Side-chain substitutions in a nanobody against a VRR-NUC domain-containing protein

The target was a VRR-NUC domain-containing protein, possibly represented here by a single domain. Its site combined helices, strand residues and loops, with acidic side chains lying close to nonpolar ones.

Target sequence: MLENKFKTGLVRELKERFPGCMVVHLDPNEIQGIPDLLVLYGTTWGALEGKKSATASHRPNQNYYVQQMDEMSFAAFIYPENKEEVLNELARSFEAHGETCPPRSK

Starting nanobody sequence: QVQLQESGGGLVQPGGSLRLSCAASGFRFRISEMSWVRQAPGEGREWVSDISHNGEITFYADSVKGRFTIARDNVKNTLYLLMDSLKSDDTAVYYCARAFGLSRTADESQYSHWGQGTQVTVSS

Computed backbone of the complex, before any changes:
Amino acid sequence: MLENKFKTGLVRELKERFPGCMVVHLDPNEIQGIPDLLVLYGTTWGALEGKKSATASHRPNQNYYVQQMDEMSFAAFIYPENKEEVLNELARSFEAHGETCPPRSK
Amino acid sequence: QVQLQESGGGLVQPGGSLRLSCAASGFRFRISEMSWVRQAPGEGREWVSDISHNGEITFYADSVKGRFTIARDNVKNTLYLLMDSLKSDDTAVYYCARAFGLSRTADESQYSHWGQGTQVTVSS
């Protein structure tokens, strides 16, 4: 699966799963290695770095920022193989911060 | 406070079997790729095996393929390495590691956290 096609589908799924969320594309020229997507939901957020697969390469600065942002709130690498579990964990993180997430349809 | 604690190492005869365990806490284990990496005395680290977050994808180094099995229990937050048909060349400290992905490498930049290691010694 092409990484860009995965990311486009992911943004659509995020908006369906978390109604009213804002999905922001972060600028890698501002901070090299920052996760590509920031999901704002109510009073909290999660950051996601899309990869085309579980075996895709990881740049050291991407690893650094995913770790740092996960300590602040939620951040993860996300790819087709782990997408469903990552989105479930993101929802749990949102709910731990007082937000309500609709049950997953289908 | 991420913790990875290996256990189950020991002394075993060639042809013998061991099961290594790695108890994990302090991170989201069920979305994490995990690996075993080993280091023989005086040697660099050698990647042994990778497992995907749900256990459906596994990779093995050629030197252990067919003899070792990686497994995980996402209810108990535990990673396993089942070692059969052990050889003297398998003597090493075995490390449990949280991986950023299924990298098939011992490159330290591909791992966020490491355990303390457990010694496996295969001698006749």

Residues are numbered sequentially along each chain, not by an antibody scheme. All structures and outcomes were computed rather than measured.

The starting binder used all three of its complementarity-determining regions (CDRs). CDR1 lay against the target helix bearing Glu85, Val86 and Glu89, CDR2 reached target Thr55, Asn82 and Glu85, and CDR3 met the target between Ala54 and Gln67 and at Phe77. Each variant was made by substitution in the best binder so far, called the parent, and compared with it.

1. Arg30 in CDR1 was changed to Ile. The arginine had packed against target Glu85 and Glu89 and formed salt bridges with them, but also lay near target Arg92. The predicted verdict on binding was a large improvement, and the variant became the parent. Ile30 kept only the packing on Glu89. Relief of repulsion from Arg92, together with a less flexible side chain, may have outweighed the lost salt bridges.

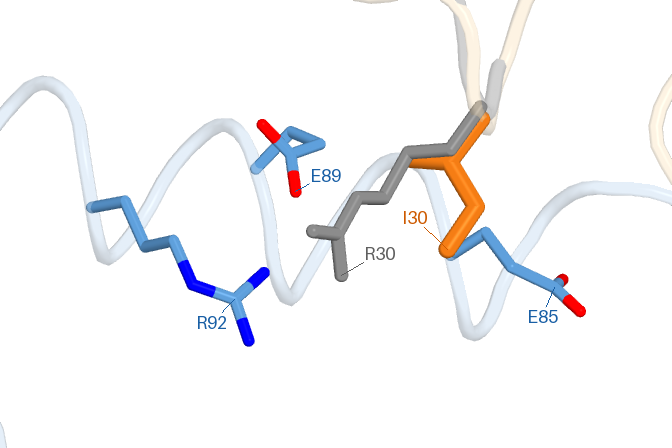
Arg30 to Ile, with the old side chain in gray, the new one in orange, and target Glu85, Glu89 and Arg92 in blue. The close-ups each come from a single predicted structure, whose polar contacts are dashed; the description keeps to bonds found in a majority of the models.

2. Phe100 in CDR3 was changed to Leu. It had packed against target His58, Asn63, Gln67 and Phe77, with a backbone hydrogen bond to His58. The computed effect on binding was detrimental, and the parent was kept. Leucine still met His58 and Asn63 but not Gln67 or Phe77, and binder Arg28, Phe59 and Ser109 also lost packing, although Glu33 gained some on target Tyr79. Leucine was probably too small to span this surface.

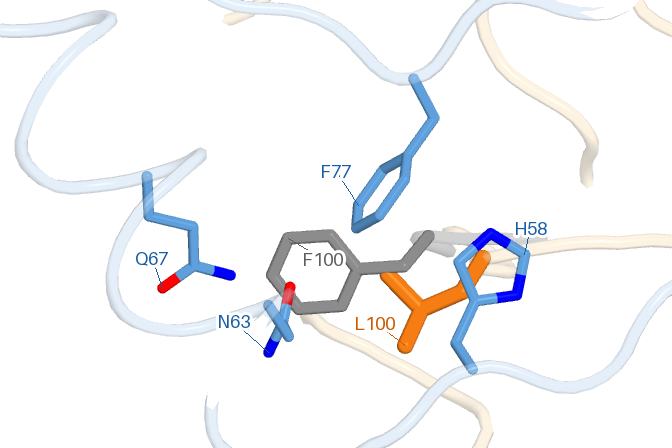
Phe100 to Leu, with target His58, Asn63, Gln67 and Phe77.

3. Phe100, with the same contacts, was next changed to Ser. In the presence of serine, modelled binding appeared diminished, and Phe100 stayed. Serine preserved the contacts with target His58 and hydrogen-bonded to Asn63, while binder His113 came to rest on target Gln67. These gains apparently could not replace the ring's broad packing.

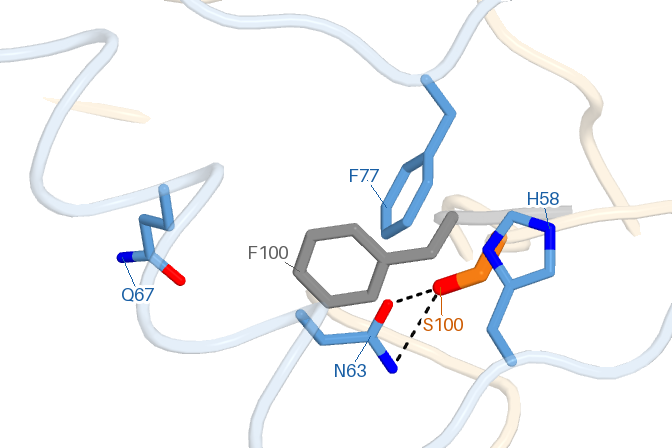
Phe100 to Ser, with target His58, Asn63, Gln67 and Phe77.

4. Ile31 to Ala, Glu33 to Tyr and His53 to Arg were made together. In CDR1, Ile31 had rested on target Glu85, Val86 and Glu89, and Glu33 had hydrogen-bonded to Tyr79. His53 in CDR2 had touched target Asn82 and Glu85, hydrogen-bonding to the latter. Predicted binding came out far weaker than for the parent, which was retained. The variant could not be placed reliably on the target, so no single substitution could be blamed.

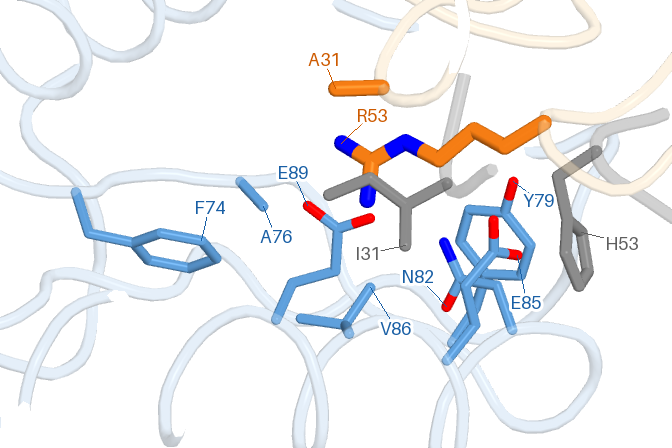
His53 to Arg and Ile31 to Ala, with target residues including Asn82, Glu85, Val86 and Glu89.

5. Ile57 in CDR2, which only grazed target Ala54, was changed to Leu. In short, the prediction was no likely change in binding, and Ile57 stayed. Leucine brushed the same residue, as might be expected of a similar side chain at the rim of an interface.

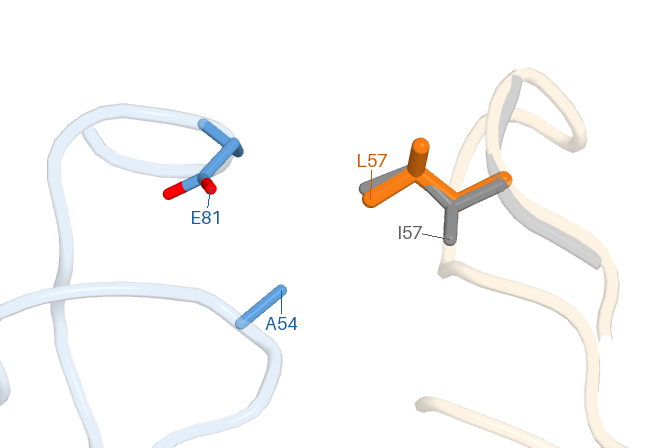
Ile57 to Leu, with target Ala54 and Glu81.

6. Glu33, the CDR1 residue hydrogen-bonded to target Tyr79, was changed to Arg. There was reason to expect much weaker binding, and the variant was set aside. Arginine packed on Tyr79 and hydrogen-bonded to it, to target His58 and to the Ala54 backbone. However, binder Phe100 lost its packing on His58, Leu102 its packing on Thr55, and Gln110 its hydrogen bond to the His58 backbone. The long side chain seemed to have made its contacts at the expense of CDR3.

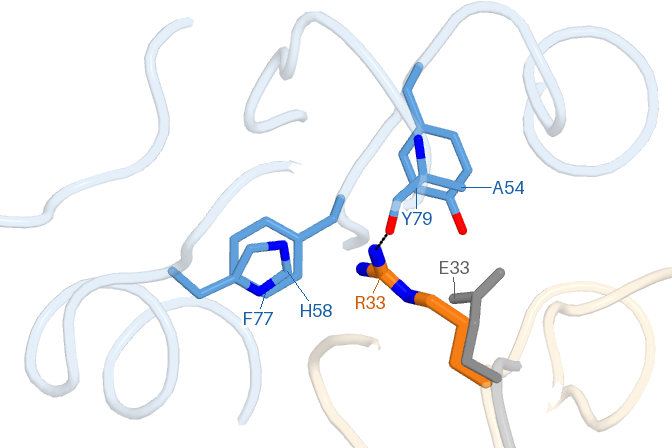
Glu33 to Arg, with target Ala54, His58, Phe77 and Tyr79.

7. Glu56 in CDR2, which had no persistent contact with the target, was changed to Asp. The computed verdict was that binding held steady, and the parent was kept. Aspartate likewise found no partner, so shortening the side chain while keeping its charge presumably mattered little.

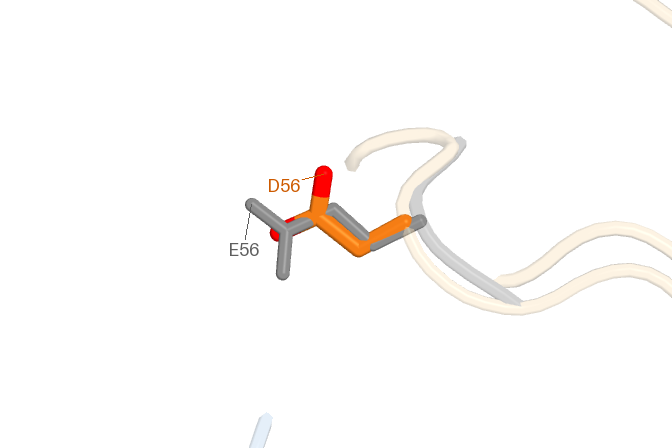
Glu56 to Asp, with no target residue near enough to be drawn.

8. Glu33 to Asp, Ser109 to Glu and Gln110 to Tyr were combined. Glu33 had hydrogen-bonded to target Tyr79. In CDR3, Ser109 had packed on target Pro60 and bonded through its backbone to Asn63, while Gln110 had hydrogen-bonded to the target's His58 backbone. The predicted effect on binding was unfavorable, and none was adopted. Asp33 and Glu109 preserved the earlier contacts, but Tyr110 traded its hydrogen bond for packing on His58, and binder Leu102 stopped packing on target Thr55. The lost bond may have contributed, though this variant did not isolate it.

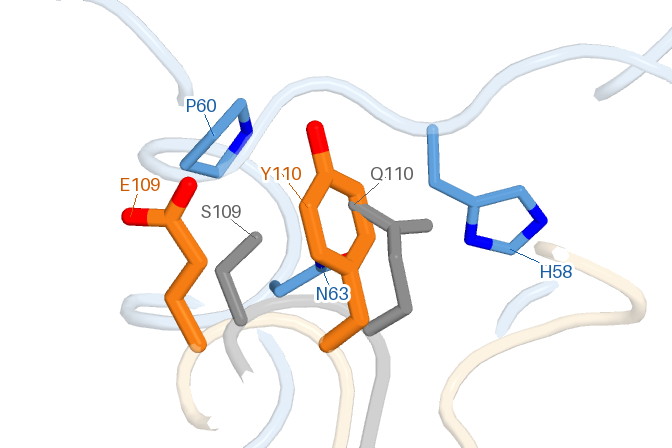
Ser109 to Glu and Gln110 to Tyr, with target His58, Pro60 and Asn63.

9. Gln110, the partner of the target's His58 backbone, was changed to His. With histidine present, modelled binding appeared reduced, and Gln110 stayed. His110 made no lasting contact, and neighboring Ser109 lost its packing on target Pro60. Glutamine's flexible amide probably reached the target backbone in a way that a ring could not.

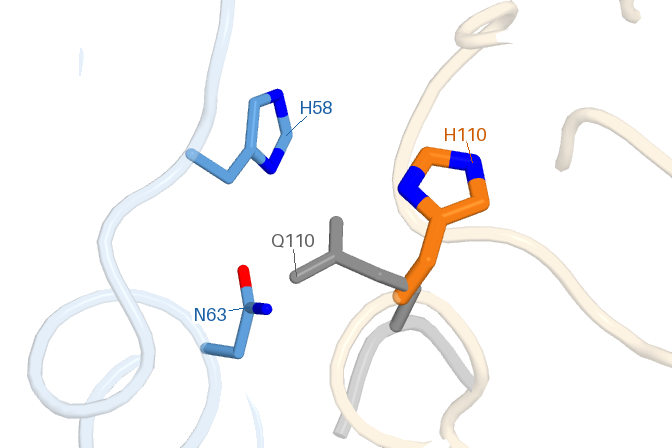
Gln110 to His, with target His58 and Asn63.

10. Ile31, which lay against target Glu85, Val86 and Glu89, was changed to Asp. Computed binding came out far weaker than for the parent, and the substitution was dropped. No dependable model of the complex emerged. A carboxylate would plausibly be repelled by the glutamates and make a poor partner for the nonpolar valine.

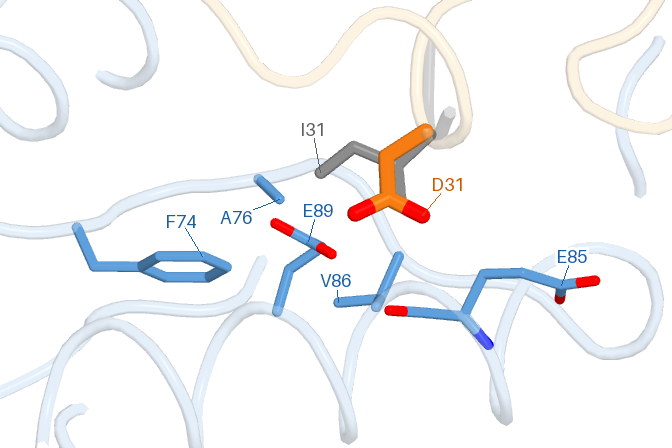
Ile31 to Asp, laid onto the parent's pose, with target Phe74, Ala76, Glu85, Val86 and Glu89.

11. Glu33 to Ala, Glu56 to Asp and Ser109 to Asp were made together. Glu33 had bonded to target Tyr79, Glu56 had lacked a regular partner, and Ser109 had met target Pro60 and Asn63. The prediction, in brief, was better binding, and this variant became the parent. Ala33 and Asp56 made no stable contact, while Asp109 kept those of serine. Binder Arg98 gained a salt bridge to target Asp70, and Leu102 lost its packing on Thr55. The new bridge may have helped, but no one substitution could be credited.

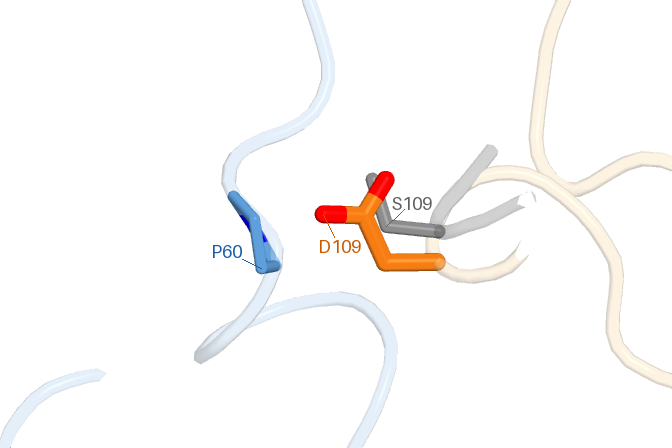
Ser109 to Asp, with target Pro60.

12. His53 in CDR2 was changed to Trp. It had packed on target Asn82 and Glu85 and hydrogen-bonded to Glu85. Binding was expected to be neither stronger nor weaker, and His53 stayed. Tryptophan spread across target Tyr79, Glu81, Asn82 and Glu85, and binder Ile30 gained packing on Glu85. The wider contact perhaps only offset the loss of the hydrogen bond.

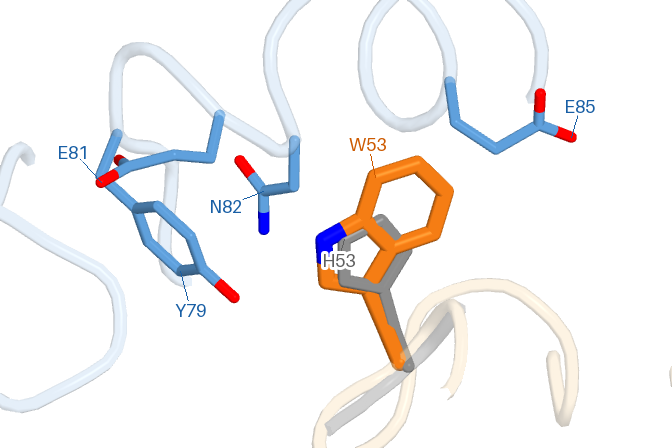
His53 to Trp, with target Tyr79, Glu81, Asn82 and Glu85.

13. Ile57, still in glancing contact with target Ala54, was changed to Leu in the newer parent. The verdict was essentially unchanged predicted binding, and the parent stood. Leucine skimmed target Thr55 as well as Ala54, apparently too lightly to matter.

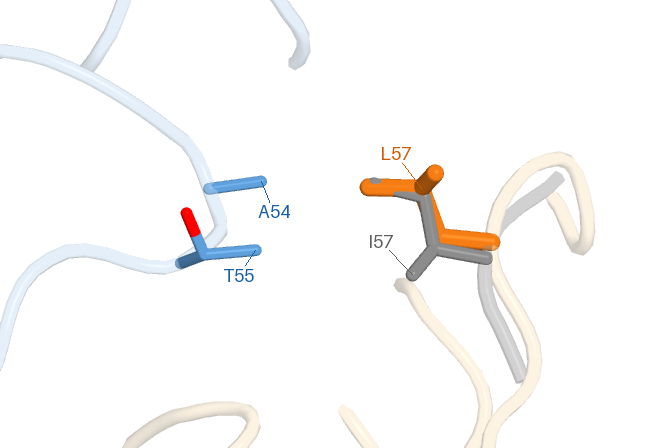
Ile57 to Leu, with target Ala54 and Thr55.

14. Asp109 in CDR3 was changed to Gly. It had packed on target Pro60 and bonded through its backbone to Asn63. The modelled effect on binding was strongly detrimental, and Asp109 was retained. The backbone bond survived, but the Pro60 packing disappeared, as did the bridge from binder Arg98 to target Asp70. Removing the side chain may also have loosened the loop.

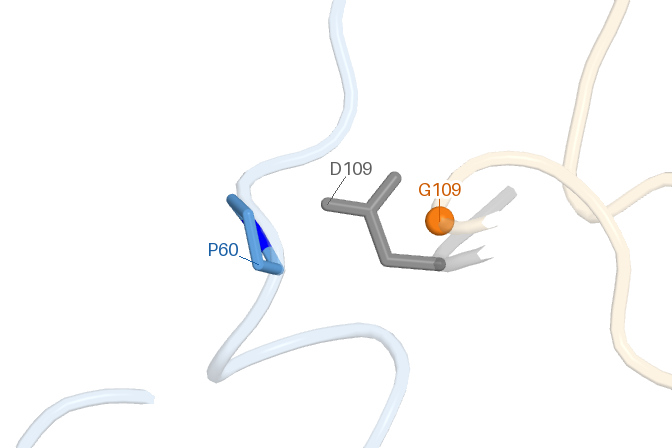
Asp109 to Gly, with target Pro60.

15. His53 to Gln, Phe100 to Tyr and His113 to Leu were combined. His53 had engaged target Asn82 and Glu85; Phe100 had lain among target His58, Asn63, Gln67 and Phe77; and His113 in CDR3 had just reached Gln67. In their presence, predicted binding appeared greatly diminished, and all were discarded. The binder's placement was too uncertain to give contacts. The tyrosine hydroxyl might have crowded its surroundings, but either other substitution could have been responsible.

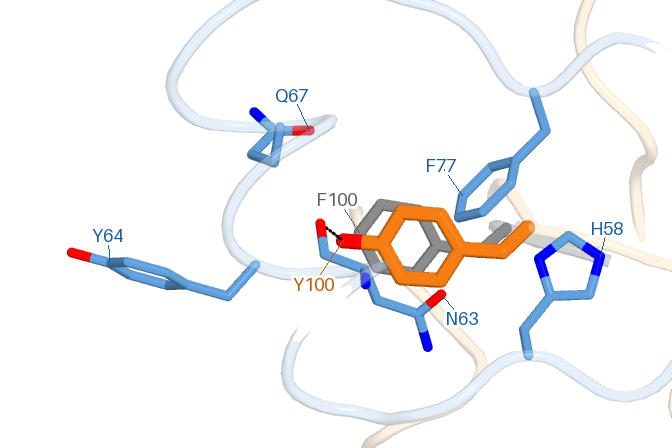
Phe100 to Tyr, with target His58, Asn63, Tyr64, Gln67 and Phe77.

16. Leu102 in CDR3, by now only lightly touching target Ala54 and Thr55, was changed to Gly. Computed binding came out much weaker than for the parent, so Leu102 stayed. Glycine grazed target Ala54 and Ala56, and binder Gln110 lost its bond to the target's His58 backbone. Leucine's own faint contacts hardly explained so large an effect, which suggested a role in holding the loop's shape.

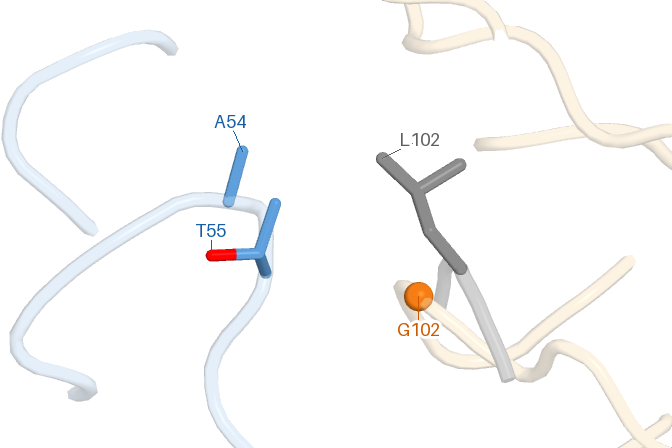
Leu102 to Gly, with target Ala54 and Thr55.

17. Ala33 in CDR1, which had no consistent target contact, was changed to Pro. Put briefly, better binding was predicted, and the variant became the parent. Proline just brushed target Tyr79, while binder His53 gained a hydrogen bond to the backbone of target Glu81. The ring may have stiffened CDR1 and settled its neighbors without intruding on CDR3.

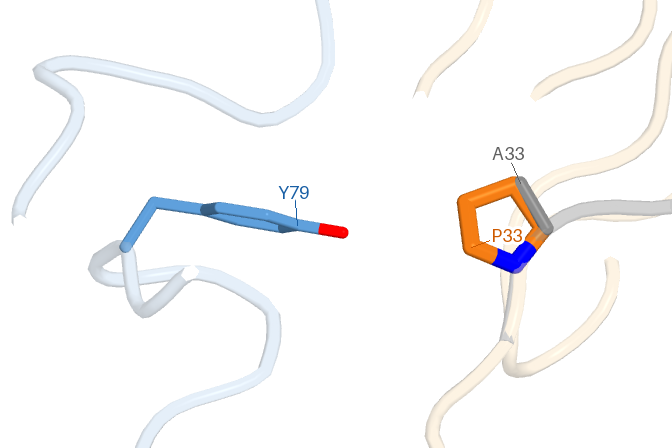
Ala33 to Pro, with target Tyr79.

18. Ile31, still seated on target Glu85, Val86 and Glu89, was changed to Asn. There was reason to expect far weaker binding, and Ile31 stayed. Asparagine packed only on Glu89, while binder Ile30 lost its packing there and His53 its hydrogen bond to Glu85. Since neutral asparagine fared badly as well as aspartate, the position probably needed nonpolar bulk and not merely the absence of negative charge.

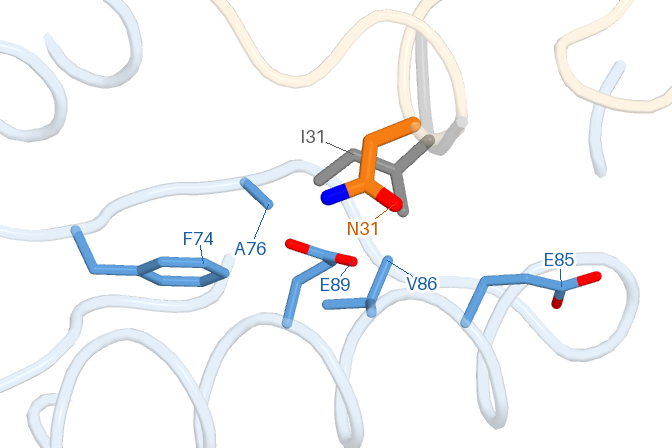
Ile31 to Asn, with target Phe74, Ala76, Glu85, Val86 and Glu89.

The best design overall was variant 17, which carried Arg30 to Ile, Glu33 to Pro (by way of Ala), Glu56 to Asp and Ser109 to Asp. Its interface was modelled with confidence, and its predicted binding was far better than that of the starting nanobody.

Final sequence: QVQLQESGGGLVQPGGSLRLSCAASGFRFIISPMSWVRQAPGEGREWVSDISHNGDITFYADSVKGRFTIARDNVKNTLYLLMDSLKSDDTAVYYCARAFGLSRTADEDQYSHWGQGTQVTVSS

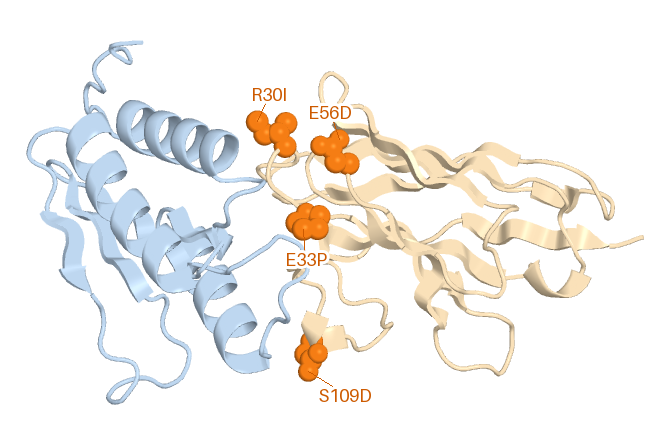
The final complex, with the target in pale blue, the binder in pale orange, and side chains that differ from the start as orange spheres.

Against the target helix bearing Glu85, Val86 and Glu89, the predictions favored nonpolar side chains despite the acidic surface: Ile rather than Arg at binder position 30, and Ile rather than Asp or Asn at 31. Position 33 did best with compact Pro and poorly with long, cationic Arg. Binder His53 supplied packing and hydrogen bonds, although Trp did about as well when tried. Conservative changes at peripheral positions 56 and 57 made little difference.

In CDR3, the predictions favored Phe100 to span target His58, Asn63, Gln67 and Phe77, a side chain such as Asp109 against target Pro60, and Gln110 to reach the target's His58 backbone. Binder Arg28 and Arg98 formed salt bridges with target Asp70, though neither was tested by substitution. The changes to avoid in this loop were smaller side chains at 100, glycine at 102 or 109, and the loss of the amide at 110.